The target was a carboxymuconolactone decarboxylase family protein from a Myxococcales bacterium, possibly a single domain of it: MSRLPRFRRREAQYRDALLAAVLPAPGGDLPALEDLDLRAFWDEFDVVAPAHVRAGLRAASLTLGLLPRALGYGRALPELSADEREELIVRASAITGMAELVEVAKVVAGLAYFSDPAVQAAGRALGAPRESAKGDQP

The starting design was an 84-residue minibinder: MSEELLEELEELEEKAKEKGLSFSDYMKEFKKLLEKVKDPKYKKAAVKWMDRLSLYYSIYGGGTDSELFSFLMFAFIKALILKE

Co-folded model of the target and the binder:
């Protein structure tokens, strides 16, 4: 029990590795998810996310974080290379039950990535009509 | 009130299935339901999450994601707006 911060840090490493694996950098000048400061997003998530959404992400993080050991990689997800993570996600998506966890992680990754103000601004410039780009939104 | 929102969500789901609503039309109807959320904290969060997921589609290409992804996306937002 006195090691909850350390255990929580390892769980966060699984979570962060998973989100980066399911949502690769889009290219161009947009950053990779793993390069963002997501502290504000996680504060928001802890406050507003329903309990079963939080439990789903935790289940995905722990299950897919450890899956590489069960599949013979010899290491957990945070220690895999980018190519190994991509392969791991493809293999997990082929397994019933694991596919659902991958998609849960992907939804959360999208919410996290597009919580960053610079990423939001870039996304609006690329996808929105010109009139929408002039909005008052901070 | 949660009970009323649940009924309206079920009606929207039936309408979407029956008429084959586009993603855009479903989004418009879903946003009308957001106006009925009582707690402004969760209402604001739902609007933000919808905006972020719209940006996701703009960048990563809507229509190339799985049907499960789309289902979970709305399930997460539904869980937010039905929270007491």
């Amino acid at each position: 029990m006195s090691r909850l911060p350390r255990f929580r840090r390892r769980e966060a490493q699984y979570r962060d590795a998973l989100l980066a694996a399911v949502l690769p950098a889009p290219g161009g000048d947009l950053p990779a998810l793993e390069d963002l400061d997501l502290r504000a997003f996680w504060d928001e998530f802890d406050v507003v996310a329903p309990a079963h959404v939080r439990a789903g992400l935790r289940a995905a993080s722990l299950t897919l974080g450890l899956l590489p050991r069960a599949l013979g990689y010899g290491r957990a997800l945070p220690e895999l290379s980018a190519d190994e993570r991509e392969e791991l996600i493809v293999r997990a998506s082929a397994i019933t039950g694991m596919a659902e966890l991958v998609e849960v992680a992907k939804v959360v990754a999208g919410l996290a990535y597009f919580s960053d103000p610079a990423v939001q601004a870039a996304g609006r410039a690329l996808g929105a009509p010109r009139e929408s780009a002039k909005g008052d939104q901070p | 009130m949660s009970e009323e929102l649940l009924e309206e969500l079920e009606e929207l789901e039936e309408k979407a299935k029956e008429k084959g609503l586009s993603f855009s039309d479903y989004m418009k109807e879903f946003k009308k339901l957001l106006e009925k959320v009582k707690d402004p904290k969760y209402k604001k969060a739902a609007v933000k999450w919808m905006d972020r997921l719209s940006l996701y589609y703009s960048i990563y290409g809507g229509g190339t994601d799985s049907e499960l992804f789309s289902f979970l996306m709305f399930a997460f937002i539904k869980a937010l707006i039905l929270k007491e």

The site was largely helical. On the target, Phe45, Val48, Pro50, Val53, Val107 and Leu111 formed a hydrophobic surface that continued toward Phe114 and Leu23, with Glu44, Glu103 and Lys106 nearby. The binder met it with its third and fourth helices. Every structure and binding outcome below was computed, and none was measured. Each design was made from, and compared with, the best so far, called the template; substitutions always refer to the binder.

## Design 1

In p.Ala45Ile + p.Tyr60Phe + p.Leu72Thr, the original alanine touched target Val48, the tyrosine hydrogen-bonded to the target's Pro24 backbone, and the leucine met target Glu103 and Val104. The design ranked better and became the template. Phe60 lost that bond but stayed against target Leu23, Pro26, Tyr113 and Phe114, Ile45 kept target Val48, and Thr72 added target Val107. Hydrophobic fit may have outweighed lost polar contacts, which included bonds from binder Trp49 and Arg52 to target Glu44.

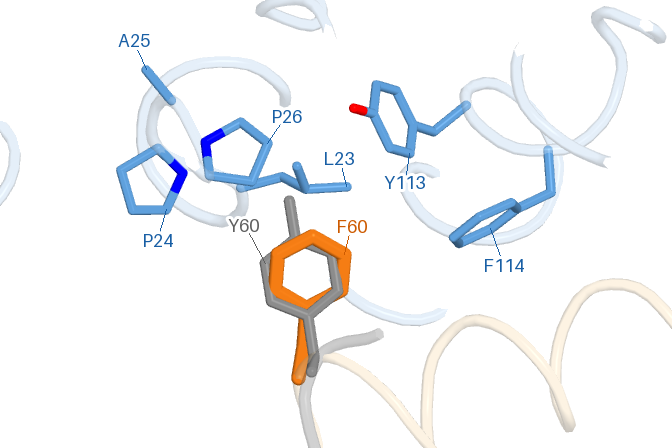
p.Tyr60Phe near target Leu23, Pro24 and Phe114, with the old side chain gray, the new orange and the target blue. These views use one predicted model apiece and draw its polar contacts as dashes; only those that persist from model to model count as bonds in the text.

## Design 2

Binder Tyr56 lay against target Leu23, Gly110 and Phe114, and Ala79 against target Pro50, before p.Tyr56Trp + p.Ala79Met enlarged both. The result scored below the template. Trp56 found no new partners, while Met79 extended to target His52 and Val53, possibly crowding them.

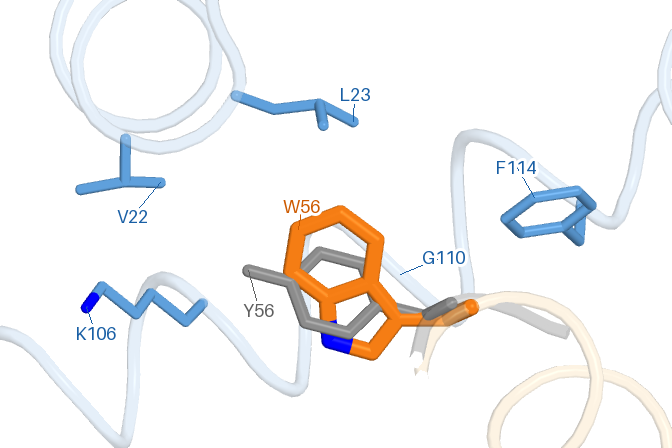
p.Tyr56Trp beside target Leu23, Gly110 and Phe114.

## Design 3

Next came p.Phe30Leu + p.Trp49Tyr + p.Ile59Leu. The phenylalanine had no lasting target contact, the tryptophan covered target Phe45, Ala49 and Leu111, and the isoleucine met target Leu30, Phe114 and Gly123. These substitutions were predicted to improve binding and were carried forward. Tyr49 hydrogen-bonded to target Glu44 while touching Val48 and Leu111, Leu59 kept target Phe114 and Gly123, and binder Phe76 shifted toward target Phe45 and Leu111. A smaller ring with a hydroxyl plausibly suited this boundary between charged and nonpolar surface, although its contribution was not isolated.

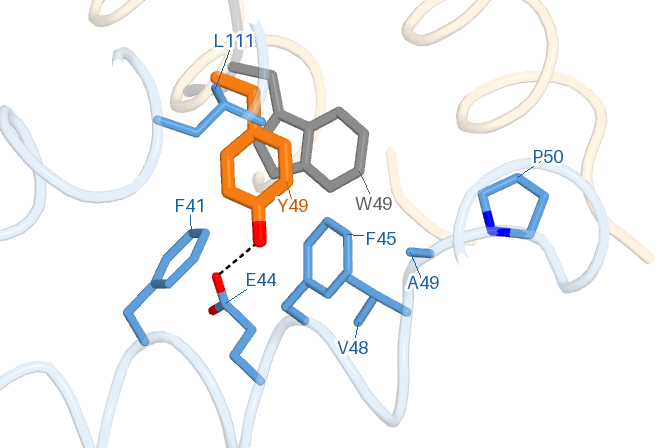
p.Trp49Tyr among target Glu44, Phe45, Val48 and Leu111.

## Design 4

With p.Leu59Tyr + p.Phe69Ile + p.Lys83Glu, the binder exchanged a leucine at target Phe114 and Gly123, a ring at target Lys106 and Val107, and a lysine bonded to the target backbone from Val47 to Ala49. It ranked far worse. Tyr59 moved toward target Pro26, Leu30 and Leu126, Ile69 lost target Val107, and Glu83 lost the backbone bonds, probably because a carboxylate cannot donate to carbonyl oxygens.

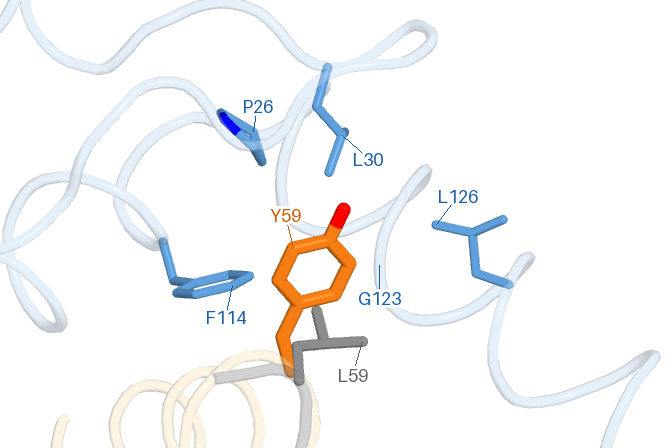
p.Leu59Tyr near target Pro26, Phe114 and Leu126.

## Design 5

The substitutions p.Lys48Ala + p.Tyr49Gln + p.Leu53Lys replaced both partners of target Glu44 and a leucine resting on target Val107, Gly110 and Leu111. The design scored far below the template, and no reliable complex was obtained. Placing a charge against that nonpolar patch was one likely cost.

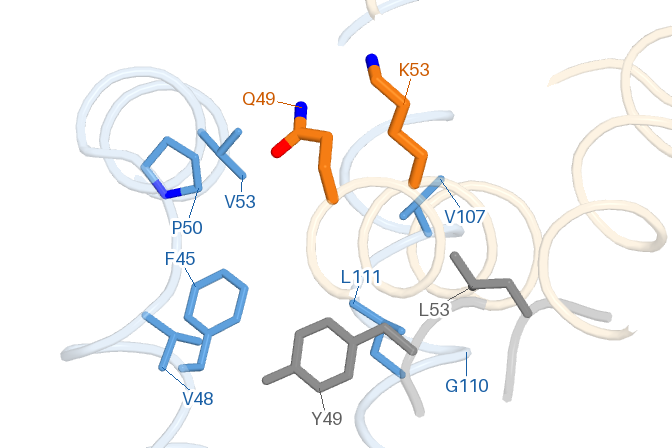
p.Tyr49Gln + p.Leu53Lys, overlaid on the earlier design's pose, near target Val48, Val107 and Leu111.

## Design 6

In p.Arg52Gln + p.Ser58Asn, the serine had no consistent partner, whereas the arginine bonded to the target's Leu111 backbone and lay along Phe114 and Ser115. The ranking was essentially unchanged, and the template was retained. Gln52 preserved the backbone bond and the contact with target Phe114, suggesting that a neutral donor sufficed.

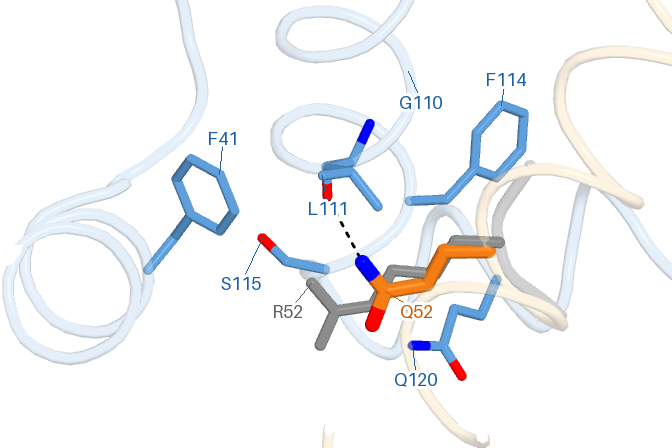
p.Arg52Gln beside target Leu111, Phe114 and Ser115.

## Design 7

The same arginine changed in p.Arg52Gln + p.Leu68Phe + p.Lys83Ile, along with the leucine at target Ala99, Glu100 and Glu103 and the backbone-bonding lysine. This combination was predicted to impair binding severely. Phe68 kept only target Glu103, and Ile83 disengaged. Since Gln52 had been tolerated and still made its bond, the other substitutions were the likelier causes.

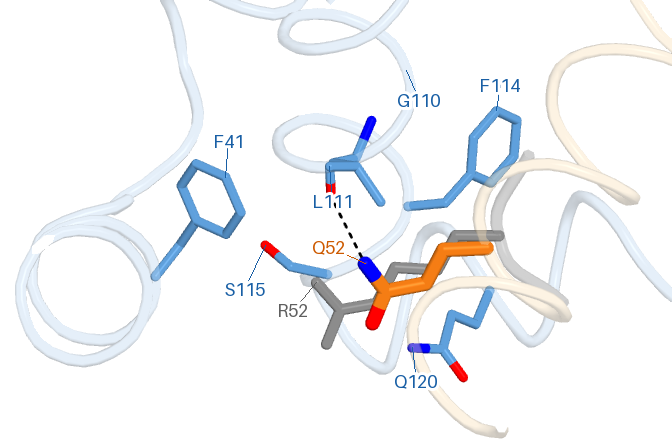
p.Arg52Gln with target Gly110, Leu111 and Phe114.

## Design 8

Binder Asp65 grazed target Glu103, and Lys83 bonded to the backbone around target Val48, before p.Asp65Glu + p.Lys83Glu. The pair ranked worse. Glu65 found no stable partner and Glu83 merely rested on target Pro50, again implicating the missing hydrogen-bond donor.

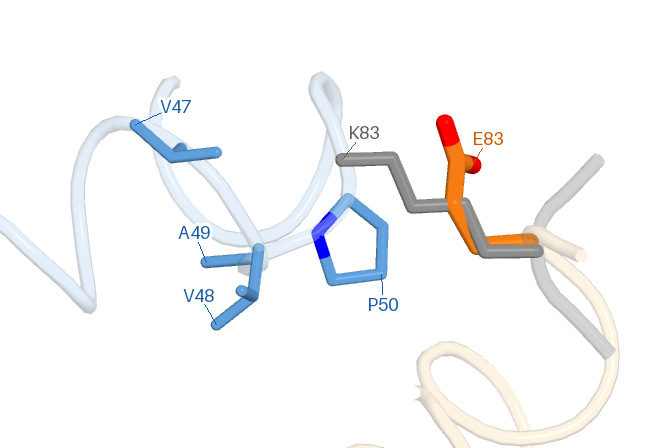
p.Lys83Glu near target Val47, Val48, Ala49 and Pro50.

## Design 9

In p.Asp65Met + p.Met73Gln + p.Leu80Thr, the outgoing aspartate and methionine only brushed target Glu103 and Val107, respectively, while the leucine sat against target Val48. The design scored well below the template and could not be placed with confidence. A shorter, more polar Thr80 may have covered target Val48 poorly.

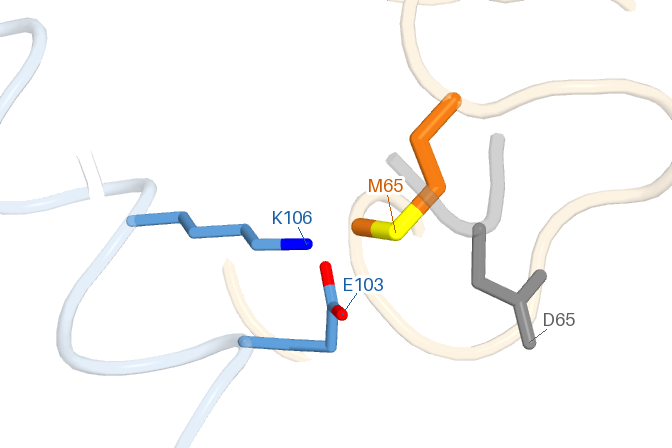
p.Asp65Met, superimposed on the earlier design's pose, near target Glu103 and Lys106.

## Design 10

The set p.Leu59Phe + p.Phe69Met + p.Met73Arg altered the leucine at target Phe114, the ring at target Lys106 and Val107, and the methionine skimming that valine. It ranked much worse. Phe59 added target Pro26, Leu30 and Leu126, and Met69 gained a backbone hydrogen bond with target Glu103. However, binder Leu53 lost target Gly110 and binder Phe76 lost target Phe45, so the local gains may have disturbed the central fit.

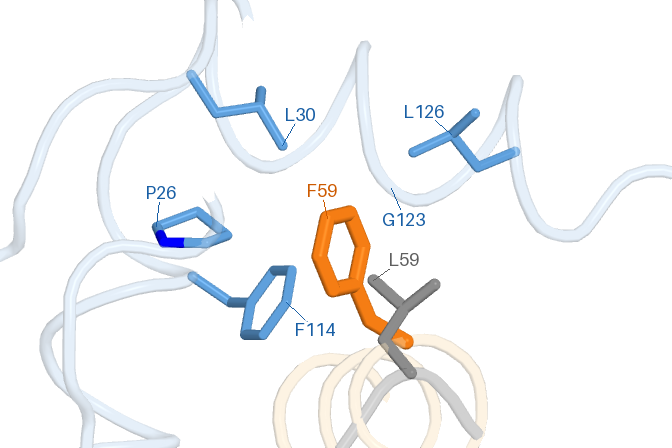
p.Leu59Phe among target Pro26, Leu30, Phe114 and Leu126.

## Design 11

Binder Leu53 and Phe76 shared target Leu111, with the ring also meeting target Phe45 and Val53. Replacing them through p.Leu53Met + p.Phe76Met was predicted to impair binding greatly, leaving no trustworthy pose. Methionine is nonpolar but flexible, so shape apparently mattered as well as hydrophobicity.

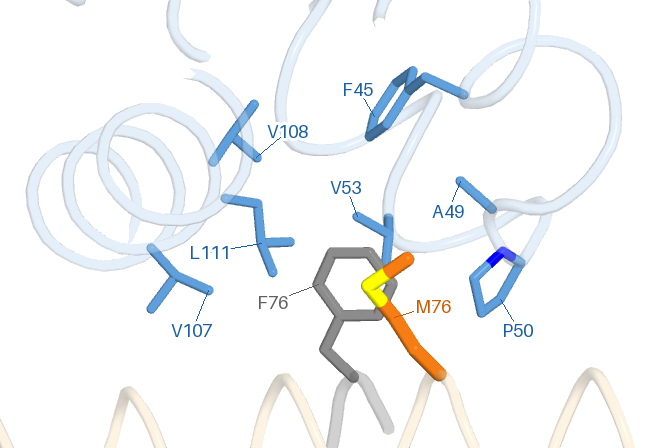
p.Phe76Met near target Phe45, Val53 and Leu111.

## Design 12

The substitutions p.Leu68Ala + p.Phe76Gln + p.Leu80Val changed fourth-helix residues facing target Glu100, Phe45 and Val48, respectively. The design scored far below the template, and its placement was uncertain. Each substitution removed nonpolar surface, which probably left the helix with little to hold it against the target.

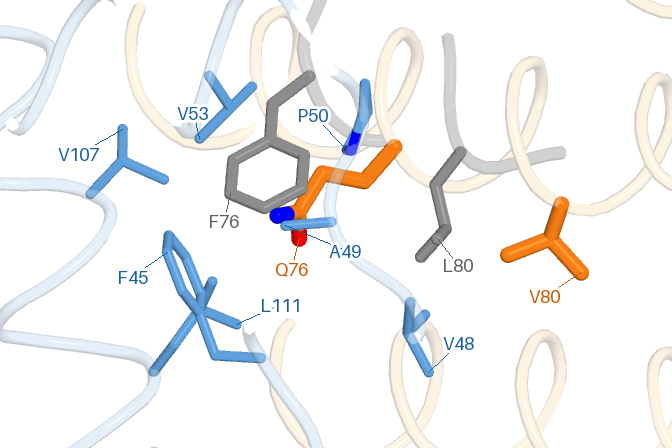
p.Phe76Gln + p.Leu80Val near target Phe45, Val48 and Val53.

## Design 13

Before p.Tyr42Met + p.Lys48Asn, the tyrosine touched target Val48 and the lysine formed a salt bridge with target Glu44. The substituted binder ranked worse. Both interactions disappeared, and although binder Arg52 took over the salt bridge, this apparently did not compensate.

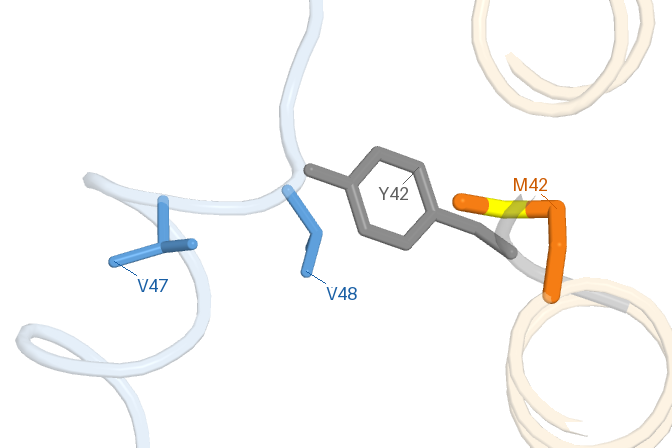
p.Tyr42Met beside target Val47 and Val48.

## Design 14

Both residues replaced in p.Ile45Ala + p.Leu80Lys had contacted target Val48, and the isoleucine also met target Glu44. Binding was predicted to be strongly impaired, with no dependable complex. The starting design had accommodated Ala45, making a charged Lys80 beside the target's valine the more probable cause.

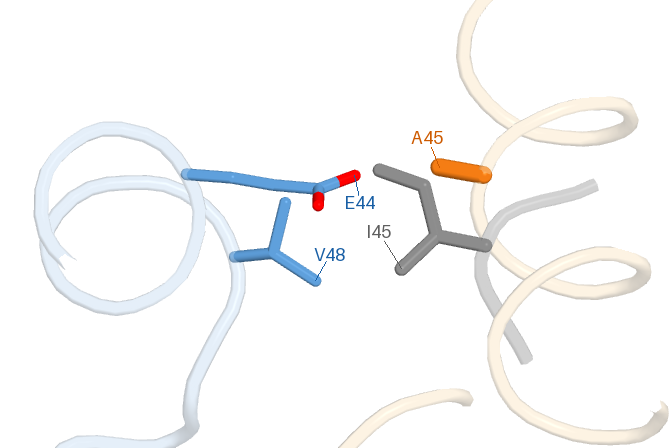
p.Ile45Ala beside target Glu44 and Val48.

## Design 15

In p.Tyr56Phe + p.Leu59Met + p.Asp65Met, the original tyrosine and leucine both touched target Phe114, and the aspartate lay just within reach of target Glu103. This design scored below the template. Phe56 kept the same partners, Met59 traded target Gly123 for Leu30, Ala122 and Leu126, and Met65 was unengaged. The contacts offered no clear explanation.

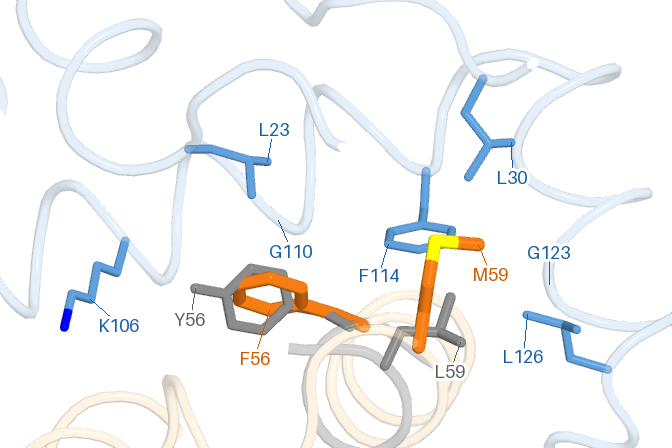
p.Tyr56Phe + p.Leu59Met near target Leu23, Phe114 and Leu126.

## Design 16

The combination p.Lys48Glu + p.Phe69Tyr + p.Phe76Leu changed the lysine paired with target Glu44, the ring at target Lys106 and Val107, and the ring spanning target Phe45, Val53 and Leu111. It ranked worse. Tyr69 kept its partners, but Glu48 lost the salt bridge and Leu76 retained only target Val53. Charge repulsion and reduced nonpolar coverage were both plausible causes.

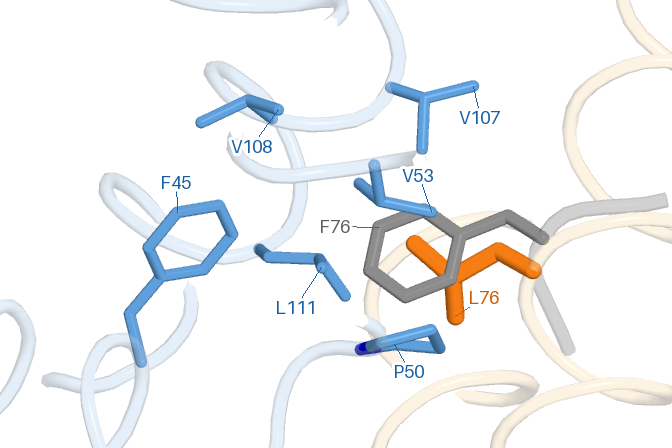
p.Phe76Leu among target Phe45, Val53 and Leu111.

## Design 17

With p.Tyr49Val + p.Leu68Ala, the binder shortened the tyrosine linking target Glu44, Val48 and Leu111 and the leucine beside target Ala99, Glu100 and Glu103. It scored far below the template, without a credible binding pose. The smaller side chains probably could not reach those surfaces, and valine had no hydroxyl to offer target Glu44.

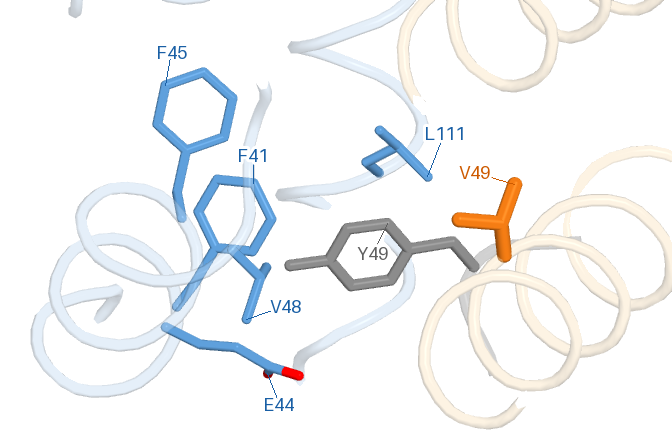
p.Tyr49Val near target Glu44, Val48 and Leu111.

## Design 18

Of the alanines replaced in p.Ala75Arg + p.Ala79Gly, the first had no persistent target contact and the second touched target Pro50. The pair was predicted to improve binding and became the template. Arg75 brushed target His52, Gly79 lightly met target Pro50 and His52, and binder Lys83 lost its bond to target Val48. These contacts explained little, although glycine may have made room for the target's proline, consistent with the poorer design containing Met79.

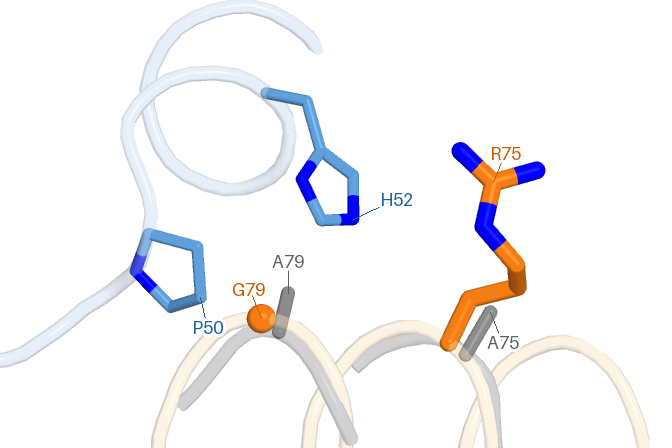
p.Ala75Arg + p.Ala79Gly beside target Pro50 and His52.

## Design 19

In p.Leu68Val + p.Arg75Lys + p.Phe76Arg, the leucine had adjoined target Glu100, the arginine had grazed target His52, and the phenylalanine had nestled among target Phe45, Pro50, Val53, Val107 and Leu111. The design ranked far worse and yielded no reliable pose. Burying a charge in that hydrophobic pocket was the most likely penalty.

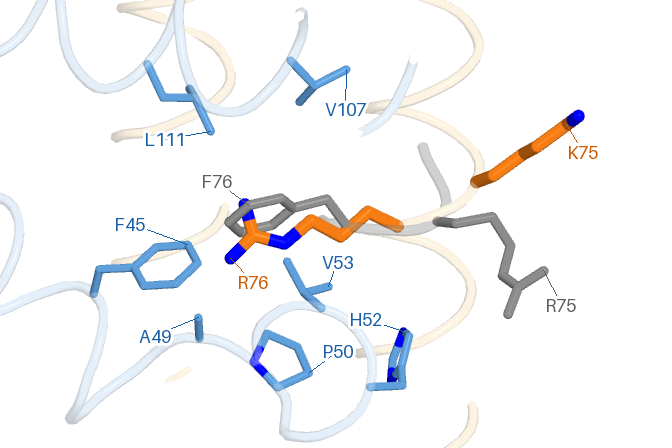
p.Phe76Arg + p.Arg75Lys near target Phe45, His52, Val53 and Leu111.

## The resulting binder

Design 18 was the best overall, ranking far better than the start with a confidently predicted interface. It carried the substitutions of designs 1, 3 and 18: MSEELLEELEELEEKAKEKGLSFSDYMKELKKLLEKVKDPKYKKIAVKYMDRLSLYYSLFGGGTDSELFSFTMFRFIKGLILKE

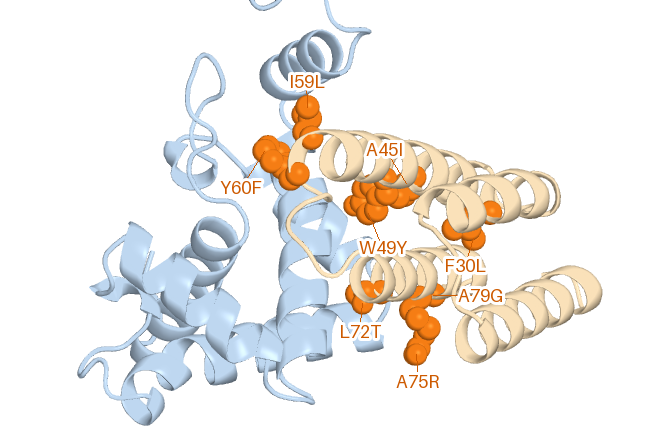
The final complex, with the target pale blue, the binder pale orange and side chains differing from the start as orange spheres.

Because substitutions came in groups, preferences at single positions remained inferences. The predictions favored a nonpolar center, with binder Phe76 and Leu53 over target Val107 and Leu111, and binder Ile45 and Leu80 against target Val48. Binder Leu55, Tyr56, Leu59 and Phe60 surrounded target Phe114, while Leu68, Phe69 and Thr72 followed the target helix from Ala99 to Val107.

Around this center, the predictions favored binder Lys48 and Tyr49 as partners for target Glu44, hydrogen-bond donors at positions 52 and 83 for the target backbone, and a small residue at 79, alongside Arg75. They disfavored charge at binder positions 53, 76 and 80, smaller side chains at 68, non-aromatic residues at 49 and 76, rings at 59, and loss of either lysine at 48 or 83.